Side-chain choices in a minibinder against CheW

The binder covered a surface of the Bacillales chemotaxis protein CheW built mostly from beta strands, where an exposed strand edge ran beside hydrophobic side chains, with charged residues around the margins. The structures described here were computed, and every verdict on binding came from calculated interface scores rather than experiments.

The target sequence was: MEENSESGQYVVFSIAEQVYALYIDQVIEIIRMQTITEVPEISFHIAGVINLRGKILPVVHLRKRFAMPGAPFTKKTRIVIVHFEGEQVGLIVDEVRMVTLVHDENIDPAPDMFNYVEQDCFEGFASTENGLVGILHLKRVLLEHIPEGEGGVKA

The starting 78-residue minibinder was: MKKLKKYRVHIVFYSDDGDFSIHRGIALLDENGKVVDFVREYYNGDPEDKEFQKALKKEILEDPNITVVDTEELGEVQ

Predicted structure:
Amino acid sequence: MEENSESGQYVVFSIAEQVYALYIDQVIEIIRMQTITEVPEISFHIAGVINLRGKILPVVHLRKRFAMPGAPFTKKTRIVIVHFEGEQVGLIVDEVRMVTLVHDENIDPAPDMFNYVEQDCFEGFASTENGLVGILHLKRVLLEHIPEGEGGVKA
Amino acid sequence: MKKLKKYRVHIVFYSDDGDFSIHRGIALLDENGKVVDFVREYYNGDPEDKEFQKALKKEILEDPNITVVDTEELGEVQ
């Protein structure tokens, strides 16, 4: 194996005109869009649930999570299934582009002055051959606004 | 007999029509890095689906358009 402590593989995907990444160990599976069953009284950015081969799992609409304009789903729309604290969660993204190796020295922390730093949704930014890519902080994307069942909805 | 190593890997599929998919699982690789066996990981609450596992394994072993991205060596097979 390569010198794993100094590099990692990342799944690169797009939402609107922005490109993002997730560390590959967080990703279980990527699937095409399925019928999403809406769940009333759930957080705004939770699109609902899907039935994935008999398992019901929640799906987050990342455009809504990041307050981006809505868009119709296309044939490139994907659900990225991630592992998070013993659970599976789907993330709706506009397109999955590639898997690429990123060396740790090419990852910079997010400066406090960036506008979207207020959301605290990034671990850092990776310099790649295809430009600068924001690495999602999965915990902050998911936990801060995920309801804990009845009455757990953030105001 | 060849010496096999067990890895936790991601299998990346690229299709001619632009599909892109990933499956995480446990693979056995031979000395040349060829996938000899693959089982997709089941997670908490996943139902057993032997037909899905069988179909996925066949696709991985037969499809020239996959990429193996090694993420973690788990050890040699005894």

The binder's second strand paired with the target's edge, with backbone hydrogen bonds from binder Ile22 and Arg24 to target Ile30 and Ile28, respectively. Each trial was made from, and compared with, the best design so far, called the baseline. All mutations were in the binder.

Trial 1 made Q53N in the binder's first helix, where Gln53 had no consistent contact with the target. The variant was superior by the score and became the baseline. Asn53 had no such contact either, so nothing local explained the gain. Elsewhere, the backbone of binder Phe20 gained a hydrogen bond to target Arg78, and binder Tyr42 engaged target Ile28 and His83. Binder Tyr43 lost some packing, and binder Arg40 lost its salt bridge to target Glu29.

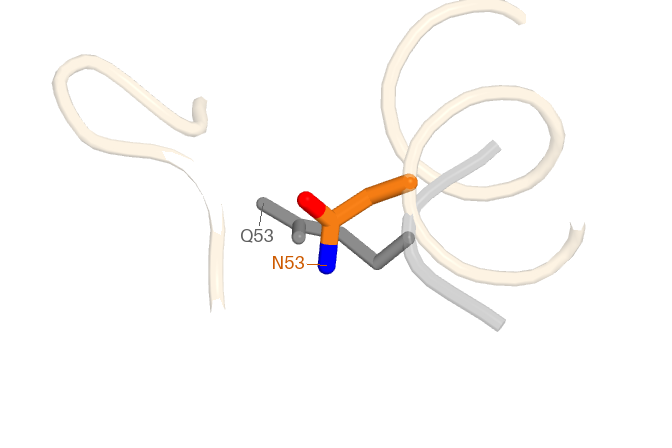
Q53N is shown with the old side chain gray and the new one orange, with no target residue (blue in close-ups) near enough to be drawn. Dashes in these pictures mark polar contacts in a single prediction; the description keeps to bonds found in a majority of the models.

Trial 2 introduced F20N in the second strand. Binder Phe20 had rested against target Ile30 and Val96 while its backbone bonded to target Arg78. The result was a poorer predicted binder. Asn20 formed a hydrogen bond to the backbone of target Val96, but a small polar amide probably could not replace the ring's cover over this hydrophobic patch.

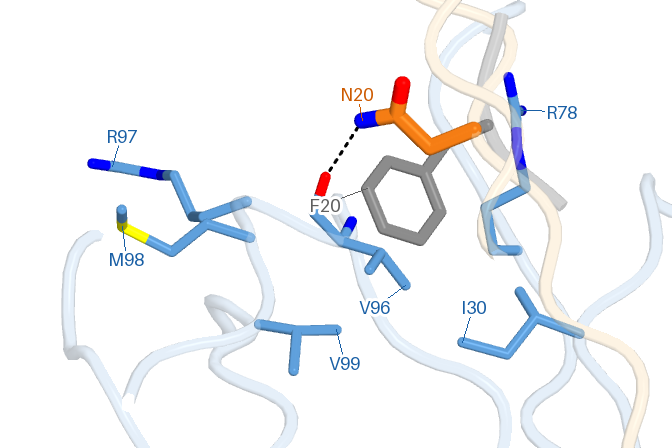
F20N is shown with target Ile30, Arg78 and Val96 through Val99.

Trial 3, F20A, removed the same ring from target Ile30 and Val96. It was inferior by the score, and Phe20 stayed. Ala20 only grazed target Ile30 and Arg78, and the binder shifted on the target. Together with the asparagine result, this suggested that the position needed hydrophobic bulk.

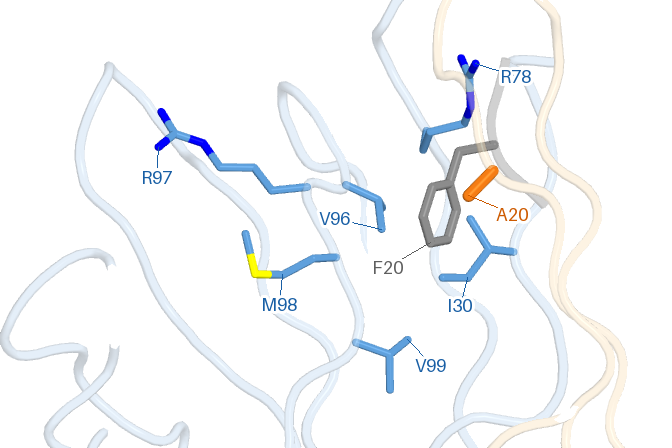
F20A appears beside target Ile30, Arg78 and Val96 through Val99.

Trial 4 made I22E in the paired strand, where binder Ile22 met target Ile30 through both backbone and side chain. This was a far poorer predicted binder and was dropped. The binder could no longer be placed reliably on the target, so there were no new contacts to interpret. The likely problem was the cost of stripping water from a carboxylate among nonpolar side chains.

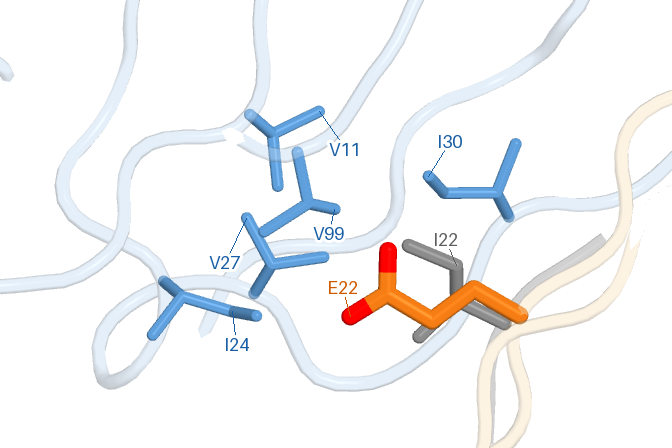
I22E is drawn among target Val11, Ile24, Val27, Ile30 and Val99.

Trial 5 tried I22H, again replacing the isoleucine that lay against target Ile30. The score was essentially unchanged, and the baseline stood. His22 kept the backbone pairing and touched target Ile24, Val27, Ile28 and Ile30, but binder His10 lost its hydrogen bonds to the backbone of target Ile24 and Val27. The wider packing may have been cancelled by that loss on the neighbouring strand.

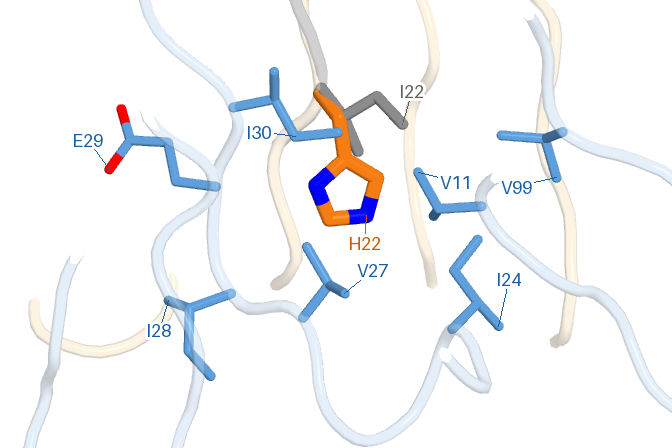
I22H is shown with target Val11, Ile24, Val27 through Ile30, and Val99.

Trial 6 exchanged that isoleucine, whose packing was confined to target Ile30, through I22M. The variant was far superior by the score and became the baseline. Met22 kept both kinds of contact with target Ile30 and also reached target Val11, Ile24 and Val27, at no cost to binder His10. Methionine is long, unbranched and flexible, which probably let it fill hydrophobic space beyond isoleucine's reach.

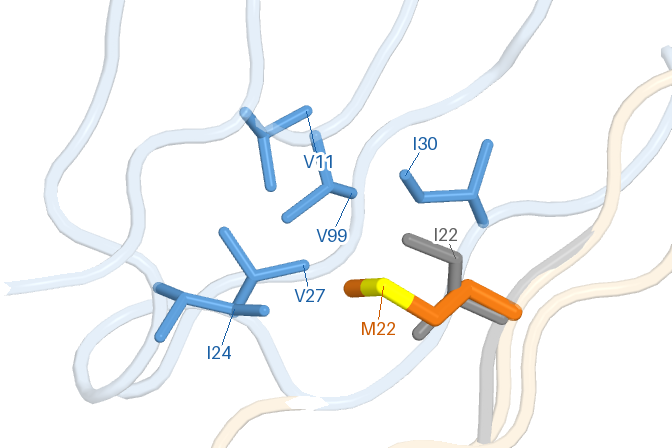
I22M appears among target Val11, Ile24, Val27, Ile30 and Val99.

Trial 7 made E48L in a binder loop, where Glu48 leaned on target Arg53. Predicted binding stayed about level, and the mutation was not kept. Leu48 leaned on the same arginine, suggesting that this contact did not depend much on a negative charge.

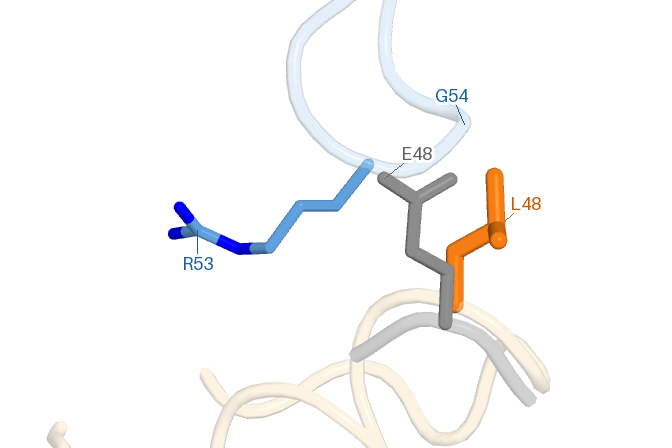
E48L is shown next to target Arg53 and Gly54.

Trial 8 placed V12H in the first strand, where binder Val12 only brushed target Val99. It proved inferior by the score. His12 made no better contact, while binder Phe20 lost its packing with target Met98 and binder Asp49 lost its packing with target Arg53. The larger, more polar ring may have disturbed nearby side chains while adding nothing itself.

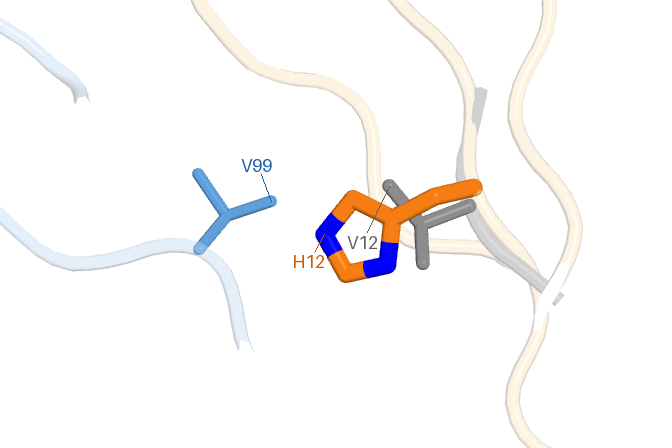
V12H is drawn beside target Val99.

Trial 9 made R24F. Besides pairing with and lying against target Ile28, binder Arg24 donated a hydrogen bond to the backbone of target Asp25. A poorer predicted binder resulted. Phe24 preserved the Ile28 contacts, but its side chain had no donor for Asp25, which probably accounted for the decline.

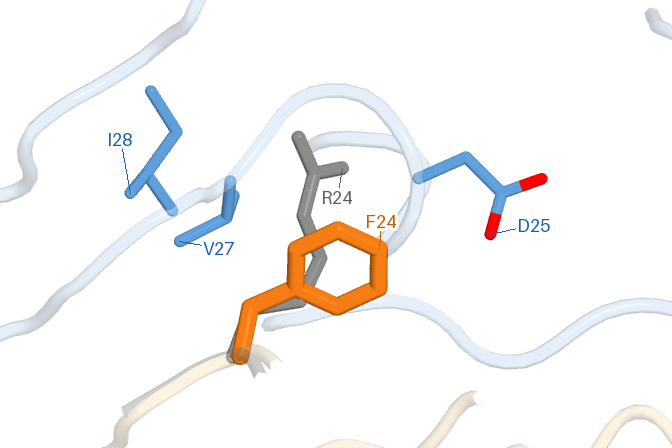
R24F is shown with target Asp25, Val27 and Ile28.

Trial 10, R24Y, replaced the same arginine spanning target Asp25 and Ile28. By the score it was inferior, so Arg24 remained. Tyr24 held on to Ile28 but also missed the Asp25 backbone, and several binder loop contacts rearranged. A hydroxyl can donate a hydrogen bond, but the rigid ring presumably held it in an unsuitable place.

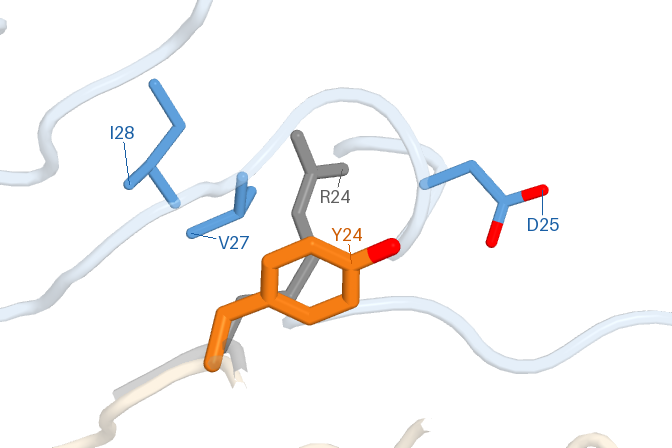
R24Y appears with target Asp25, Val27 and Ile28.

Trial 11 made Y14M in the first strand, where binder Tyr14 had no lasting target contact. The two designs scored about alike, and the baseline was retained. Met14 did not engage the target either, consistent with a position that contributed little to the interface.

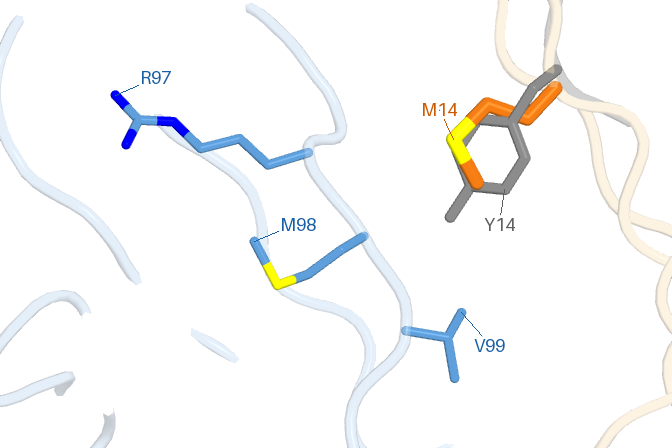
Y14M is shown near target Arg97, Met98 and Val99.

Trial 12 introduced R40K in the third strand, where binder Arg40 sat near the similarly charged target Arg53. It made no appreciable difference to the score and was not carried forward. Lys40 left a positive charge in the same area, so any repulsion probably persisted.

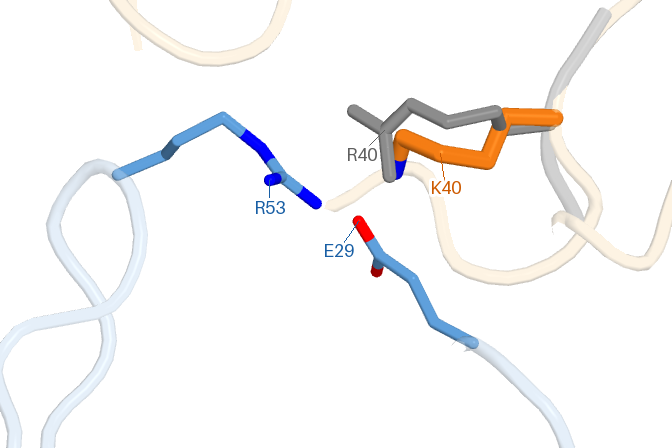
R40K is drawn with target Glu29 and Arg53.

Trial 13 made M22V, replacing the methionine that touched target Val11, Ile24, Val27 and Ile30. The variant was a poorer predicted binder. Val22 retained only the pairing and packing with target Ile30, and binder Phe20 lost contact with that residue. A new salt bridge from binder Arg24 to target Asp25 did not make up the difference. Valine suited the patch chemically but was apparently too short to fill it.

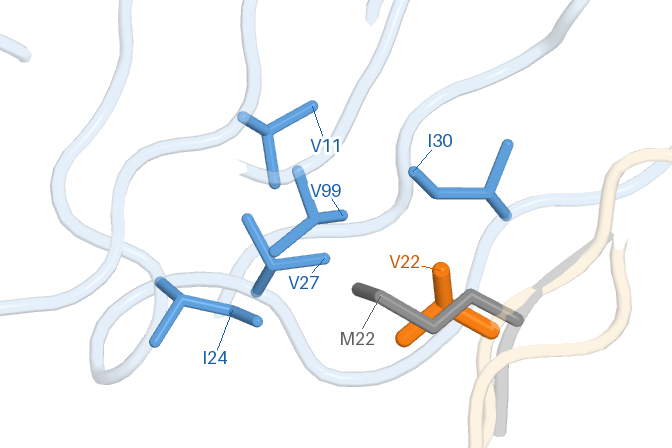
M22V is shown among target Val11, Ile24, Val27, Ile30 and Val99.

Trial 14 combined M22D/Y42P. Binder Met22 had occupied that hydrophobic patch, and binder Tyr42, in a loop, had rested on target Ile28. The pair was far inferior by the score and was discarded. No dependable bound arrangement emerged. Aspartate may have suffered the same burial penalty as glutamate, and proline may have distorted the loop, but their effects could not be separated.

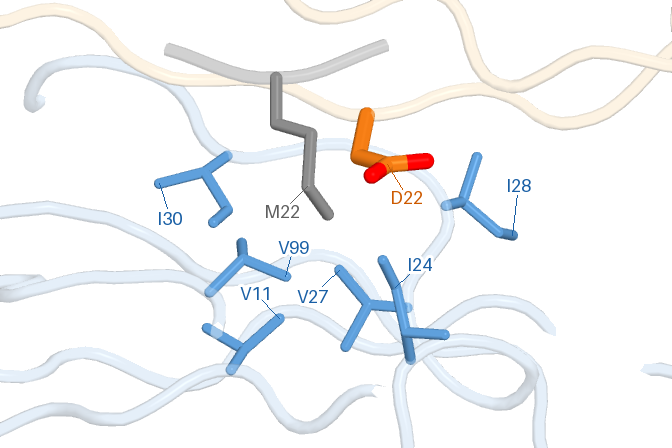
M22D is drawn with target Val11, Ile24, Val27, Ile28, Ile30 and Val99.

Trial 15, Y42F, removed the hydroxyl from the binder ring lying against target Ile28. It was a comparable predicted binder, and Tyr42 stayed. Phe42 contacted target Ile28 and His83, suggesting that the hydroxyl added little in this baseline.

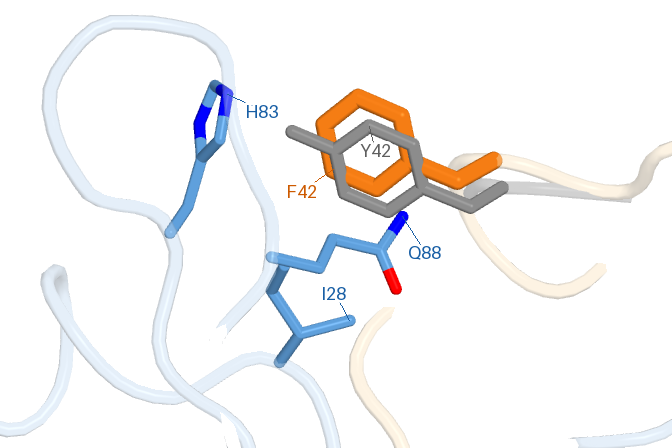
Y42F appears beside target Ile28, His83 and Gln88.

Trial 16 combined R24K/D70I. Binder Arg24 had engaged target Ile28 and the Asp25 backbone, while binder Asp70, in the fourth strand, touched target Gln9 and Ile24 and lay near the negative charge of target Asp25. The variant was superior by the score and became the baseline. Lys24 kept all of arginine's contacts, whereas Ile70 had no persistent contact. In the binder's loops, Tyr43 took over from Tyr42 on target Ile28 and also met target His83, Asp46 settled against target Lys55, and some contacts with target Arg53 disappeared. Relief of charge repulsion near Asp25 was a plausible cause, but neither mutation was tested alone.

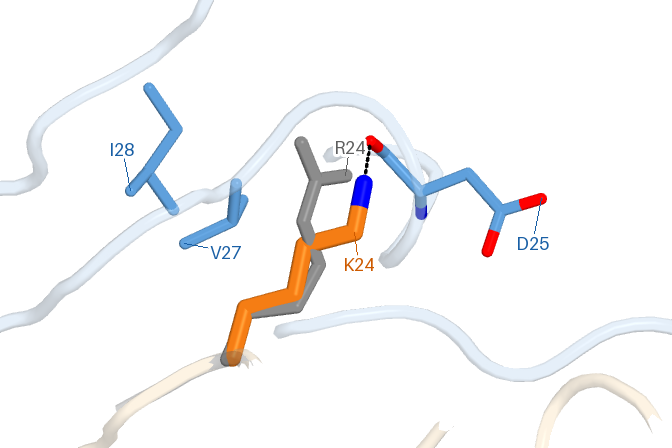
R24K is shown with target Asp25, Val27 and Ile28.

The best design overall carried I22M/R24K/Q53N/D70I. It was a far better predicted binder than the start, with a confidently modelled interface.

Its sequence was: MKKLKKYRVHIVFYSDDGDFSMHKGIALLDENGKVVDFVREYYNGDPEDKEFNKALKKEILEDPNITVVITEELGEVQ

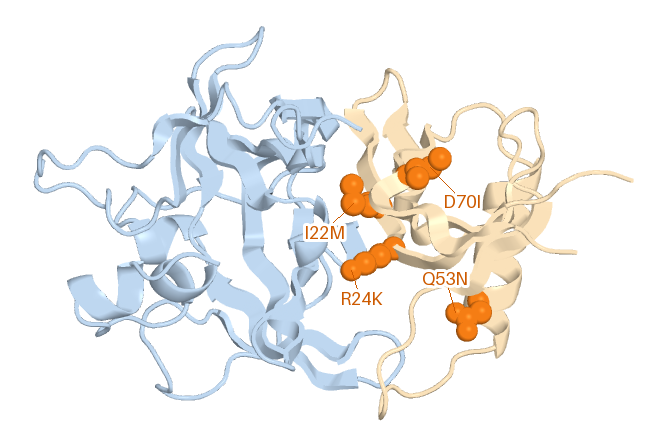
The whole final complex is shown with the target pale blue, the binder pale orange and the side chains that differ from the start as orange spheres.

The predictions favored a binder strand paired with target Ile28 and Ile30, with binder positions 20, 22 and 24 carrying the interface. Position 22 did best with a long, flexible hydrophobic side chain reaching toward target Val11 and Ile24. Position 20 preferred phenylalanine over the patch of target Ile30, Val96 and Met98, and position 24 suited a flexible donor, lysine or arginine, that could reach the target Asp25 backbone. Around them, the best design kept binder His10 bonded to the target backbone, salt bridges from binder Asp19 to target Arg32 and Arg78 and from binder Asp46 to target Lys55, and an aromatic ring against target Ile28 and His83.

The predictions argued most strongly against an acidic residue at binder position 22. They also disfavored a short side chain there, small residues at 20, aromatic rings at 24 and histidine at 12, while the single substitutions tried at 14, 40, 42 and 48 made little difference.